Researcher: The target is a DUF6894 domain-containing protein from Methylobacterium: MPRYFFDVMDSTQSVPDEAGLDCRDLGEACRQAHALIAEAMSGPESTRIDWCAWRVEVRDEARGLVFTVPFLPR

The starting nanobody, numbered sequentially along its chain, is: QVQLQESGGGLVQAGGSLRLSCAASGNTRGIILMGWYRQAPGKEREFVASISLSGTTNYADSVKGRFTISRDNAKNTVYLQMNSLKPEDTAVYYCAVYKLELSGDFKWSDYWGQGTQVTVSS

In silico complex, binder last:
């Protein structure tokens, strides 16, 4: 299975995904990125965070950017 | 793990000022929000102020205009400048951090300091 890394960031900070997750295909990786966003935005005190600039950058094992999912839809 | 150390509490006359500090140490990667809460005797803990790593601040209505939260990212330290203190501000003040942990799964983790006493006499 390909492994993907789900780095979470805004304009000023980055929280890299060191472990990654094995996904069958890009569709599964996309669903995992959205699940991550939902988990982050439902957490305690999440309403006190401005998510406007936040995004998930999904990277492959070569650390190449595959796609980006913003926390807030445009 | 994250360790939090508060300082700056004490006894002060009404109308006076205090500055609280909270230093975070340990595994501070992924801290997204830092803040202050307080608990007066016989009452529930209440939110006072928070600051995100991007600098967005929030305040409880009861302290708005009198308290200012700020941070020093290089030191992983958050500050609470408390001005125009009132007896009703008397409480134990707790520092808290909220961390998004990325270890295969995502989860929120919260870490709390031991608290520092603030006493405002009339």
């Amino acid at each position: 299975m390909p492994r993907y890394f789900f780095d979470v960031m805004d304009s000023t900070q980055s929280v890299p995904d060191e472990a990654g997750l094995d996904c069958r295909d890009l569709g599964e990786a996309c669903r995992q990125a959205h699940a991550l966003i939902a988990e982050a935005m439902s957490g305690p005190e999440s309403t006190r965070i401005d998510w406007c600039a936040w995004r998930v950058e999904v990277r492959d094992e070569a650390r190449g950017l595959v796609f980006t999912v913003p926390f807030l839809p445009r | 793990q994250v360790q939090l150390q508060e300082s700056g509490g004490g006894l002060v006359q009404a109308g006076g000022s205090l500055r609280l500090s909270c230093a975070a140490s340990g595994n501070t990667r992924g801290i997204i929000l830092m803040g202050w809460y307080r608990q007066a005797p016989g009452k529930e803990r209440e939110f006072v102020a928070s600051i995100s790593l991007s600098g967005t601040t929030n305040y409880a209505d009861s302290v708005k205009g009198r308290f200012t939260i700020s941070r020093d990212n290089a030191k992983n330290t958050v500050y609470l400048q408390m001005n125009s203190l009132k007896p009703e501000d008397t409480a134990v003040y707790y520092c808290a951090v909220y961390k998004l942990e990325l270890s295969g799964d995502f989860k929120w983790s919260d870490y709390w300091g031991q608290g520092t006493q603030v006493t405002v006499s009339s």

Modeller: All structures and binding outcomes here are computer predictions, not measurements.

Researcher: What's the likely effect of changing the binder's isoleucine 32 to glutamine?

Modeller: Likely a loss in binding. In CDR1, Ile32 rests against the target's Ile49 and Trp54. The variant cannot be placed reliably, but a polar amide may suit that hydrophobic patch less well. The starting design remains the incumbent.

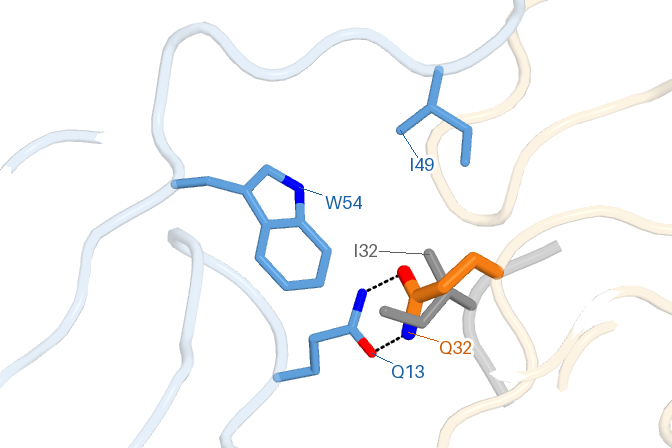
Isoleucine 32 to glutamine near Gln13, Ile49 and Trp54, with the old side chain gray, the new one orange and target residues blue. Here and below, any dashes link polar atoms that lie close in one sampled model; some don't hold up in repeat predictions, and the text doesn't count them.

Researcher: True or false: with leucine 100 to serine, the binder no longer binds as well as the incumbent.

Modeller: True, it is predicted to bind less well, so Leu100 stays. This CDR3 leucine touches the target's Ala40. Small, polar serine presumably gives up that nonpolar contact, though the variant's position is uncertain.

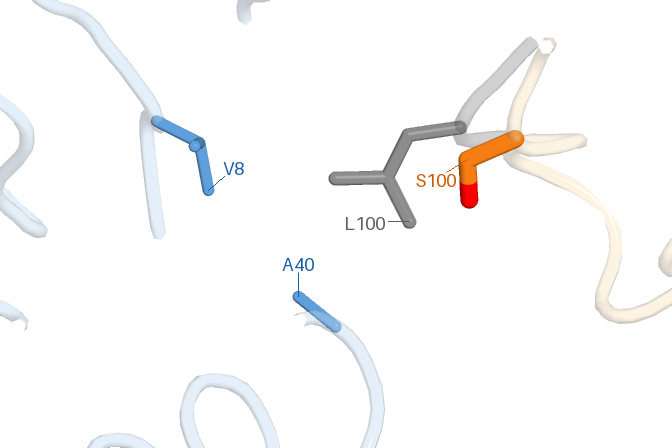
Leucine 100 to serine, laid onto the earlier pose, with target Val8 and Ala40.

Researcher: Evaluate phenylalanine 106 to proline: better binder, worse binder, or equivalent?

Modeller: A far better binder in the prediction, and the new incumbent. In CDR3, Phe106 touches the target's Leu36, while proline meets both Leu36 and Glu39. The binder's Leu102 also reaches Leu36, and Ser54 and Gly104 gain hydrogen bonds to target Asp10 and Gln32, although contacts with target Pro16 and Pro44 go. A compact, rigid residue may seat the loop better against the helix.

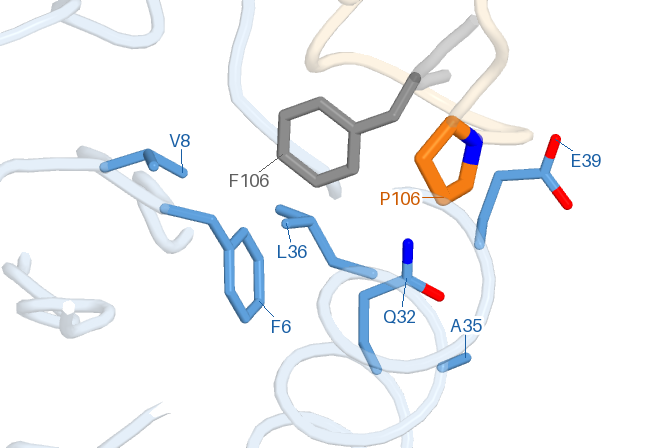
Phenylalanine 106 to proline beside target Leu36 and Glu39.

Researcher: What is the net effect of changing tyrosine 98 to arginine?

Modeller: A predicted net loss, so tyrosine stays. The CDR3 ring lies against the target's Glu45. Arginine instead forms a salt bridge with target Asp17, with the binder in a different pose. That charge pair apparently cannot make up for the original arrangement.

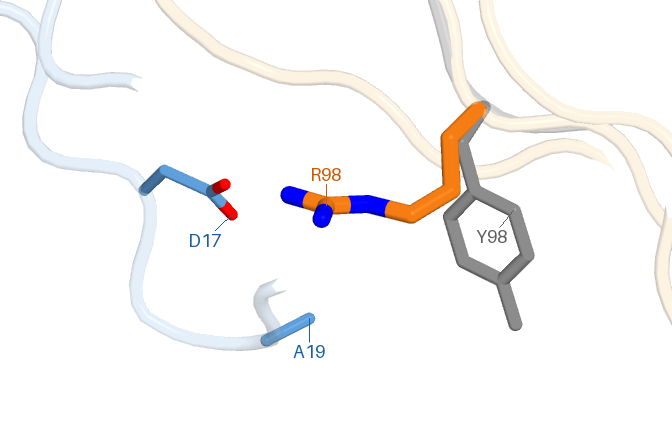
Tyrosine 98 to arginine near target Asp17 and Ala19, with the old binder laid onto the new pose.

Researcher: What's the likely effect of leucine 102 to isoleucine?

Modeller: Likely a gain, and it joins the incumbent. This CDR3 leucine contacts the target's Val8, Val15, Asp17 and Leu36. Isoleucine keeps all but Val15, the binder's Gly104 backbone gains a hydrogen bond to Asp17, and the target's Pro16 and Pro44 are contacted again, while contacts with its Asp10 and Ala40 lapse. Branching nearer the backbone may shape the loop favorably while keeping it hydrophobic.

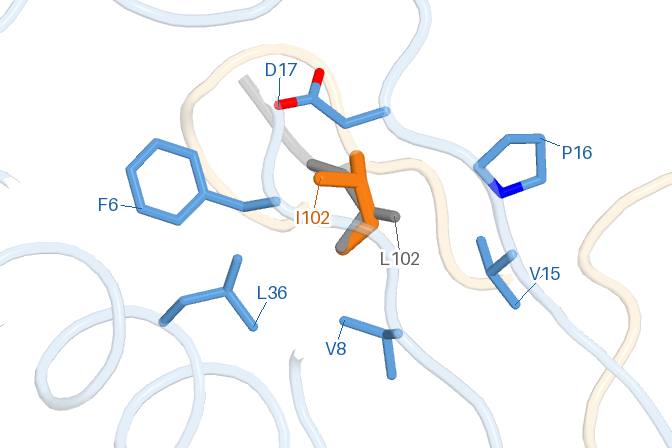
Leucine 102 to isoleucine among target Val8, Val15, Asp17 and Leu36.

Researcher: True or false: asparagine 58 to histidine leaves the binder weaker than the incumbent.

Modeller: False; it is expected to bind about as well, and Asn58 is retained. In CDR2, asparagine leans on the target's Arg48 and hydrogen-bonds to its backbone. Histidine keeps only the packing, but new hydrogen bonds from the binder's backbone to target Gln13 and Glu18 may compensate.

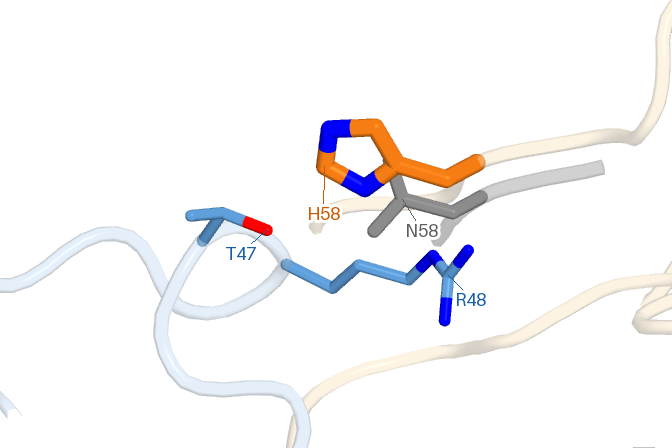
Asparagine 58 to histidine beside target Thr47 and Arg48.

Researcher: Evaluate isoleucine 102 to serine: better, worse, or equivalent?

Modeller: Far worse, as modelled, so Ile102 stays. Serine keeps the target's Leu36 but loses Val8 and Asp17, and the binder's Gly104 no longer bonds to Asp17. Despite new contacts elsewhere, this site seems to need a substantial hydrophobic side chain.

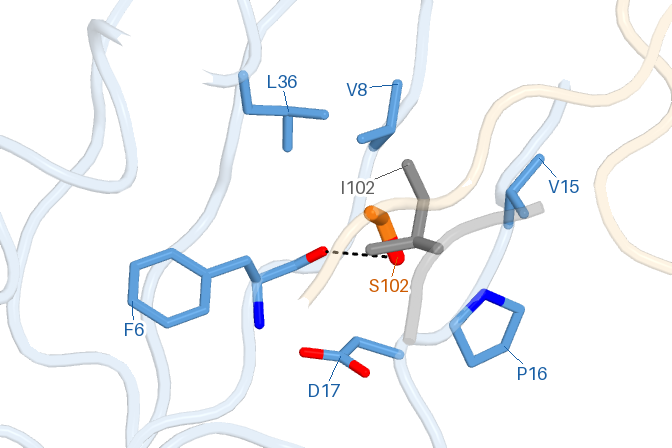
Isoleucine 102 to serine among target Val8, Asp17 and Leu36.

Researcher: What is the net effect of leucine 33 to aspartate?

Modeller: A large predicted loss, and it is dropped. Leu33, in CDR1, nestles against the target's Glu45, Arg48 and Ile49. Aspartate loses that packing and puts a negative charge near Glu45, which probably repels it. The binder's neighboring Ile32 also lets go of Ile49.

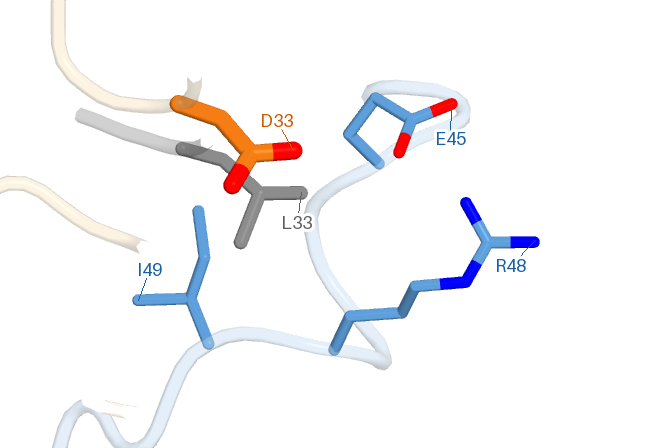
Leucine 33 to aspartate near target Glu45, Arg48 and Ile49.

Researcher: What's the likely effect of leucine 33 to phenylalanine?

Modeller: Likely a loss, so leucine remains. The ring keeps the target's Glu45 and Ile49 but misses Arg48, and the binder's Ile32 again parts from Ile49. That suggests shape matters here as well as hydrophobicity.

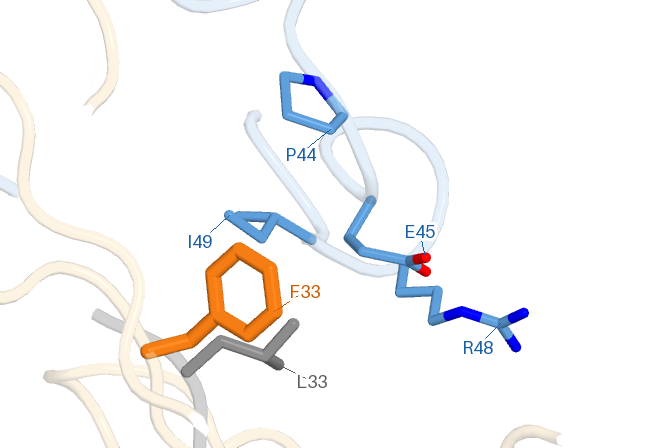
Leucine 33 to phenylalanine near target Glu45, Arg48 and Ile49.

Researcher: True or false: combining leucine 33 to tyrosine, asparagine 58 to methionine and proline 106 to tryptophan weakens binding.

Modeller: True, by a wide predicted margin, and none is kept. The original residues meet the target's Glu45, Arg48 and Ile49 through CDR1 and CDR2, and its Leu36 and Glu39 through CDR3. All the replacements are bulkier, but no dependable arrangement emerges, and this variant cannot apportion blame.

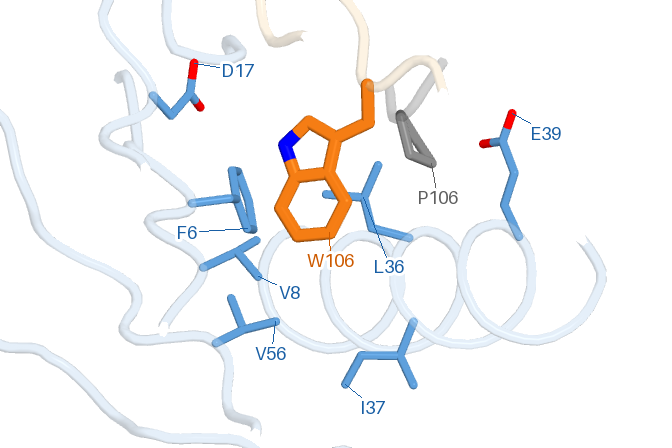
Proline 106 to tryptophan in the combined variant, near target Val8, Leu36 and Glu39.

Researcher: Evaluate isoleucine 32 to tyrosine: better, worse, or equivalent?

Modeller: Far worse in the prediction, so isoleucine stays. A large ring may not fit where Ile32 meets the target's Ile49 and Trp54, but the modelled complex is too uncertain to confirm that.

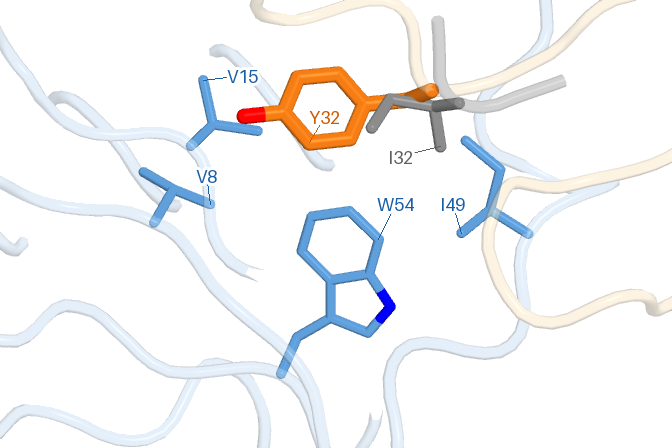
Isoleucine 32 to tyrosine near target Ile49 and Trp54.

Researcher: What is the net effect of proline 106 to tryptophan alone?

Modeller: A large computed loss, so proline stays. Tryptophan keeps the target's Leu36, loses Glu39 and reaches Val8, Ile37, Ala40, Val56 and Phe71, while the binder's Asn58 loses its hydrogen bond to Arg48. Broader contact need not mean better fit: as with phenylalanine, bulk or the absence of proline's rigidity may be the problem.

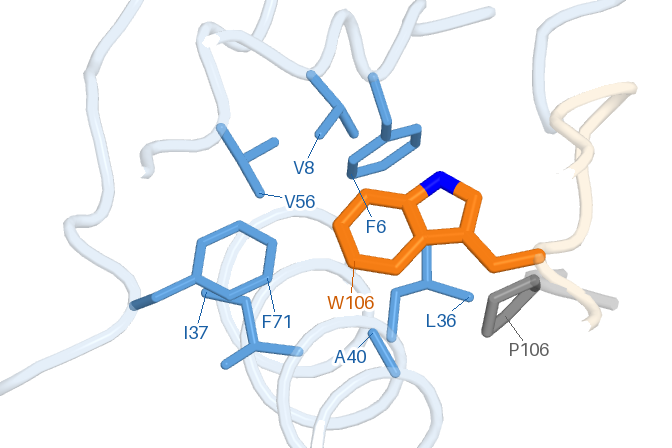
Proline 106 to tryptophan among target Val8, Leu36, Ile37, Ala40, Val56 and Phe71.

Researcher: What's the likely effect of glycine 104 to methionine?

Modeller: Likely no real change, and glycine is kept. Its backbone, in CDR3, hydrogen-bonds to the target's Asp17 and Gln32. Methionine retains the Gln32 bond and trades the other for contact with target Leu21, apparently an even exchange.

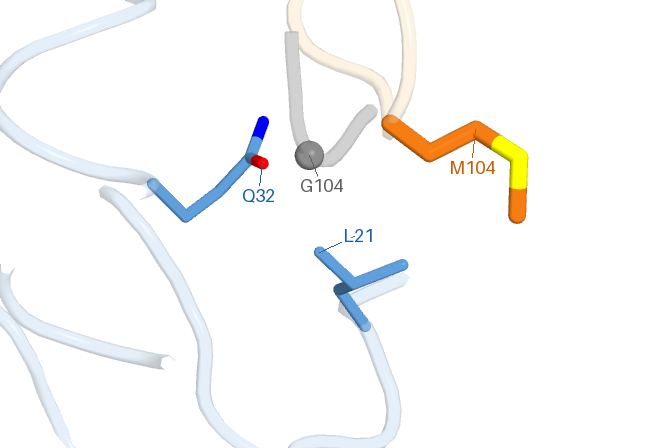
Glycine 104 to methionine near target Leu21 and Gln32, with the old binder laid onto the new pose.

Researcher: True or false: with glycine 104 to tyrosine, the binder falls behind the incumbent.

Modeller: False; predicted binding is about level, and the incumbent stands. Tyrosine makes the same trade, gaining the target's Leu21, losing Asp17 and keeping Gln32. There seems to be room here, but little reward for filling it.

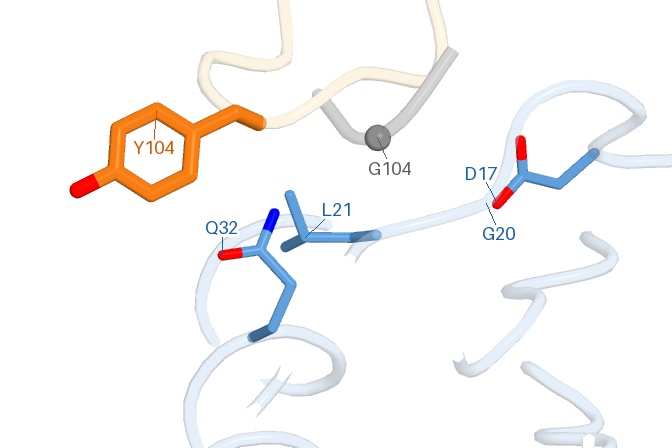
Glycine 104 to tyrosine near target Asp17, Leu21 and Gln32.

Researcher: Evaluate isoleucine 32 to glutamine, serine 52 to aspartate and aspartate 105 to arginine together: better, worse, or equivalent?

Modeller: A better binder, as modelled, and all enter the incumbent. The binder's Gln32 gives up target Ile49, keeps Trp54 and hydrogen-bonds to Gln13. In CDR2, where Ser52 had no consistent partner, aspartate touches Ile49 and bonds to the target's Asp50 backbone. In CDR3, Arg105 only grazes target Glu39, whereas Asp105 bonded to target Gln32. The binder's Thr56, Leu100 and Ile102 also gain contacts with target Asp50, Trp54 and Glu18, respectively.

Glutamine alone was unfavorable in the starting design, so context seems to matter. Perhaps Asp52 covers the vacated Ile49, but no single mutation can be credited.

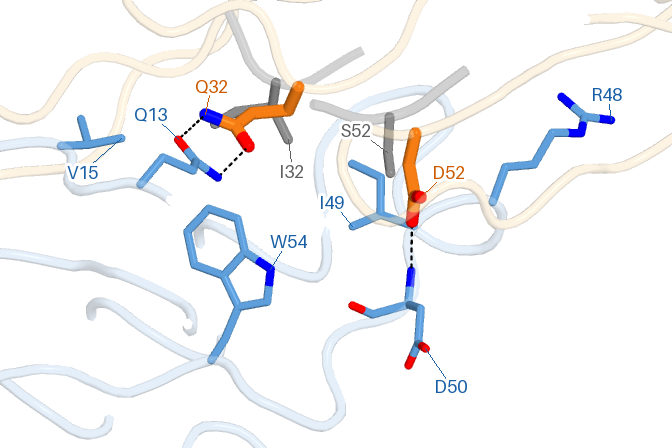
Isoleucine 32 to glutamine and serine 52 to aspartate near target Gln13, Ile49, Asp50 and Trp54.

Researcher: What is the net effect of arginine 29 to histidine?

Modeller: No net effect is predicted, so arginine stays. This CDR1 residue has no lasting target contact in the incumbent. Histidine adds a hydrogen bond to the target's Ser14 backbone, which seems to count for little.

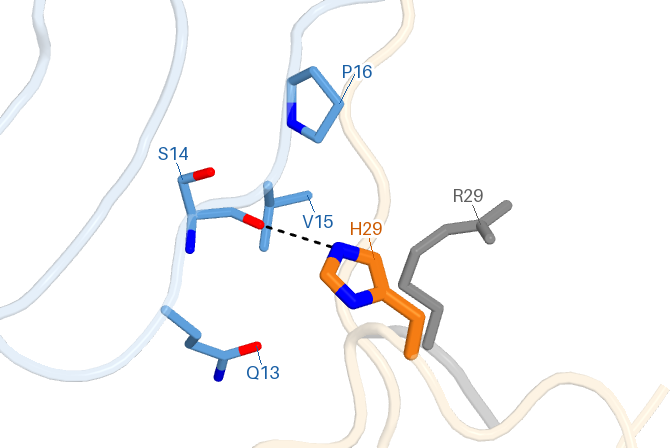
Arginine 29 to histidine beside target Ser14 and Pro16.

Researcher: What's the likely effect of tyrosine 98 to arginine in this incumbent?

Modeller: Likely a large loss, so it is discarded. Tyr98 now lies against the target's Pro44 as well as Glu45. Arginine again pairs with target Asp17 in an altered pose, suggesting that the ring helps hold the binder's orientation.

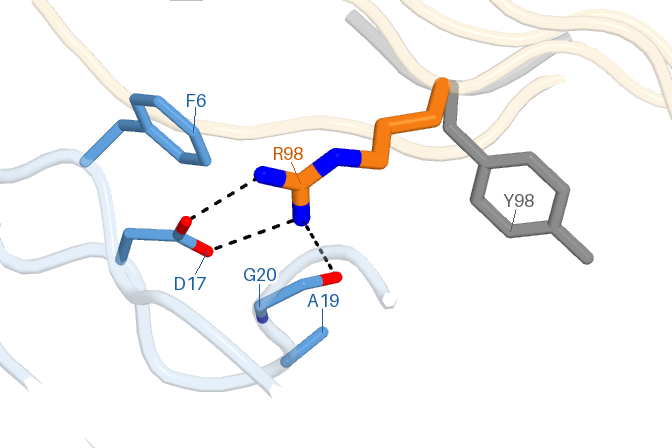
Tyrosine 98 to arginine near target Asp17, with the old binder laid onto the new pose.

Researcher: True or false: leucine 100 to methionine makes the binder weaker than the incumbent.

Modeller: True, it is expected to bind less well, and leucine is retained. Methionine keeps the contact with the target's Trp54 and adds Ala40, while the binder's Arg105 gains target Leu21 and Gln32. These contacts don't explain the decline.

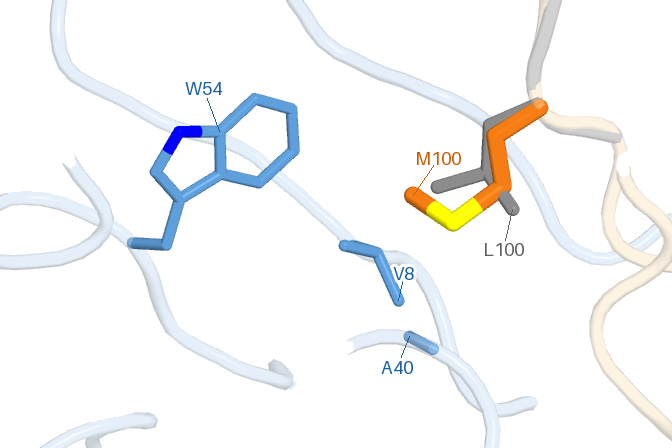
Leucine 100 to methionine near target Ala40 and Trp54.

Researcher: Evaluate leucine 33 to methionine: better, worse, or equivalent?

Modeller: Far worse by prediction, so Leu33 stays. Methionine keeps the target's Glu45 and Ile49 but, like aspartate and phenylalanine, misses Arg48. Leucine's branched shape may be what spans this site.

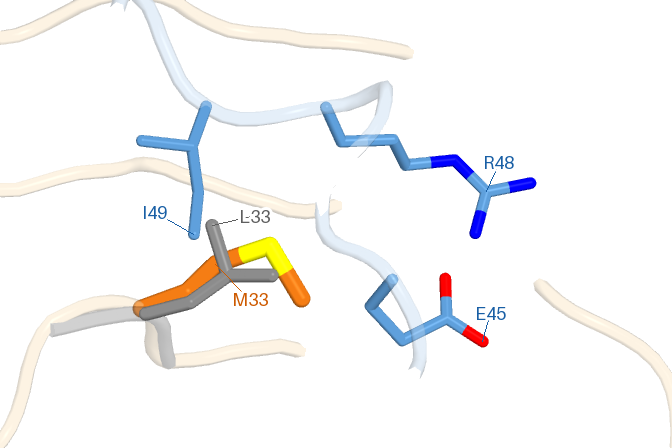
Leucine 33 to methionine near target Glu45, Arg48 and Ile49.

Researcher: Which design is best overall?

Modeller: The incumbent, carrying Gln32, Asp52, Ile102, Arg105 and Pro106. Its interface is modelled with confidence, and it is predicted to bind far better than the start: QVQLQESGGGLVQAGGSLRLSCAASGNTRGIQLMGWYRQAPGKEREFVASIDLSGTTNYADSVKGRFTISRDNAKNTVYLQMNSLKPEDTAVYYCAVYKLEISGRPKWSDYWGQGTQVTVSS

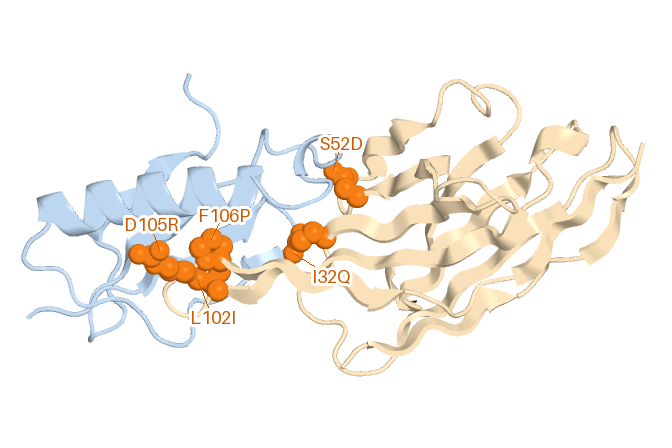
The final complex, target pale blue and binder pale orange, with side chains that differ from the start as orange spheres.

Researcher: What does this target want from a binder?

Modeller: The predictions favor closely fitting nonpolar side chains: compact Pro106 against the target's Leu36 and Glu39, branched Ile102 at its Val8 and Leu36, Leu100 at its Trp54, and Leu33 across its Glu45, Arg48 and Ile49. They also favor Tyr98's ring at target Pro44 and Glu45. The binder's Trp108, Tyr37 and Phe47 contact the same region, though they were never varied. Polar Gln32 is favored only as part of the set with Asp52 and Arg105, while binder positions 29, 58 and 104 tolerate the single mutations tried.

The predictions argue against large aromatics at binder positions 32 and 106, serine at 100 or 102, methionine at 100, arginine at 98, and replacing Leu33, whether with a negative charge or a differently shaped hydrophobic side chain.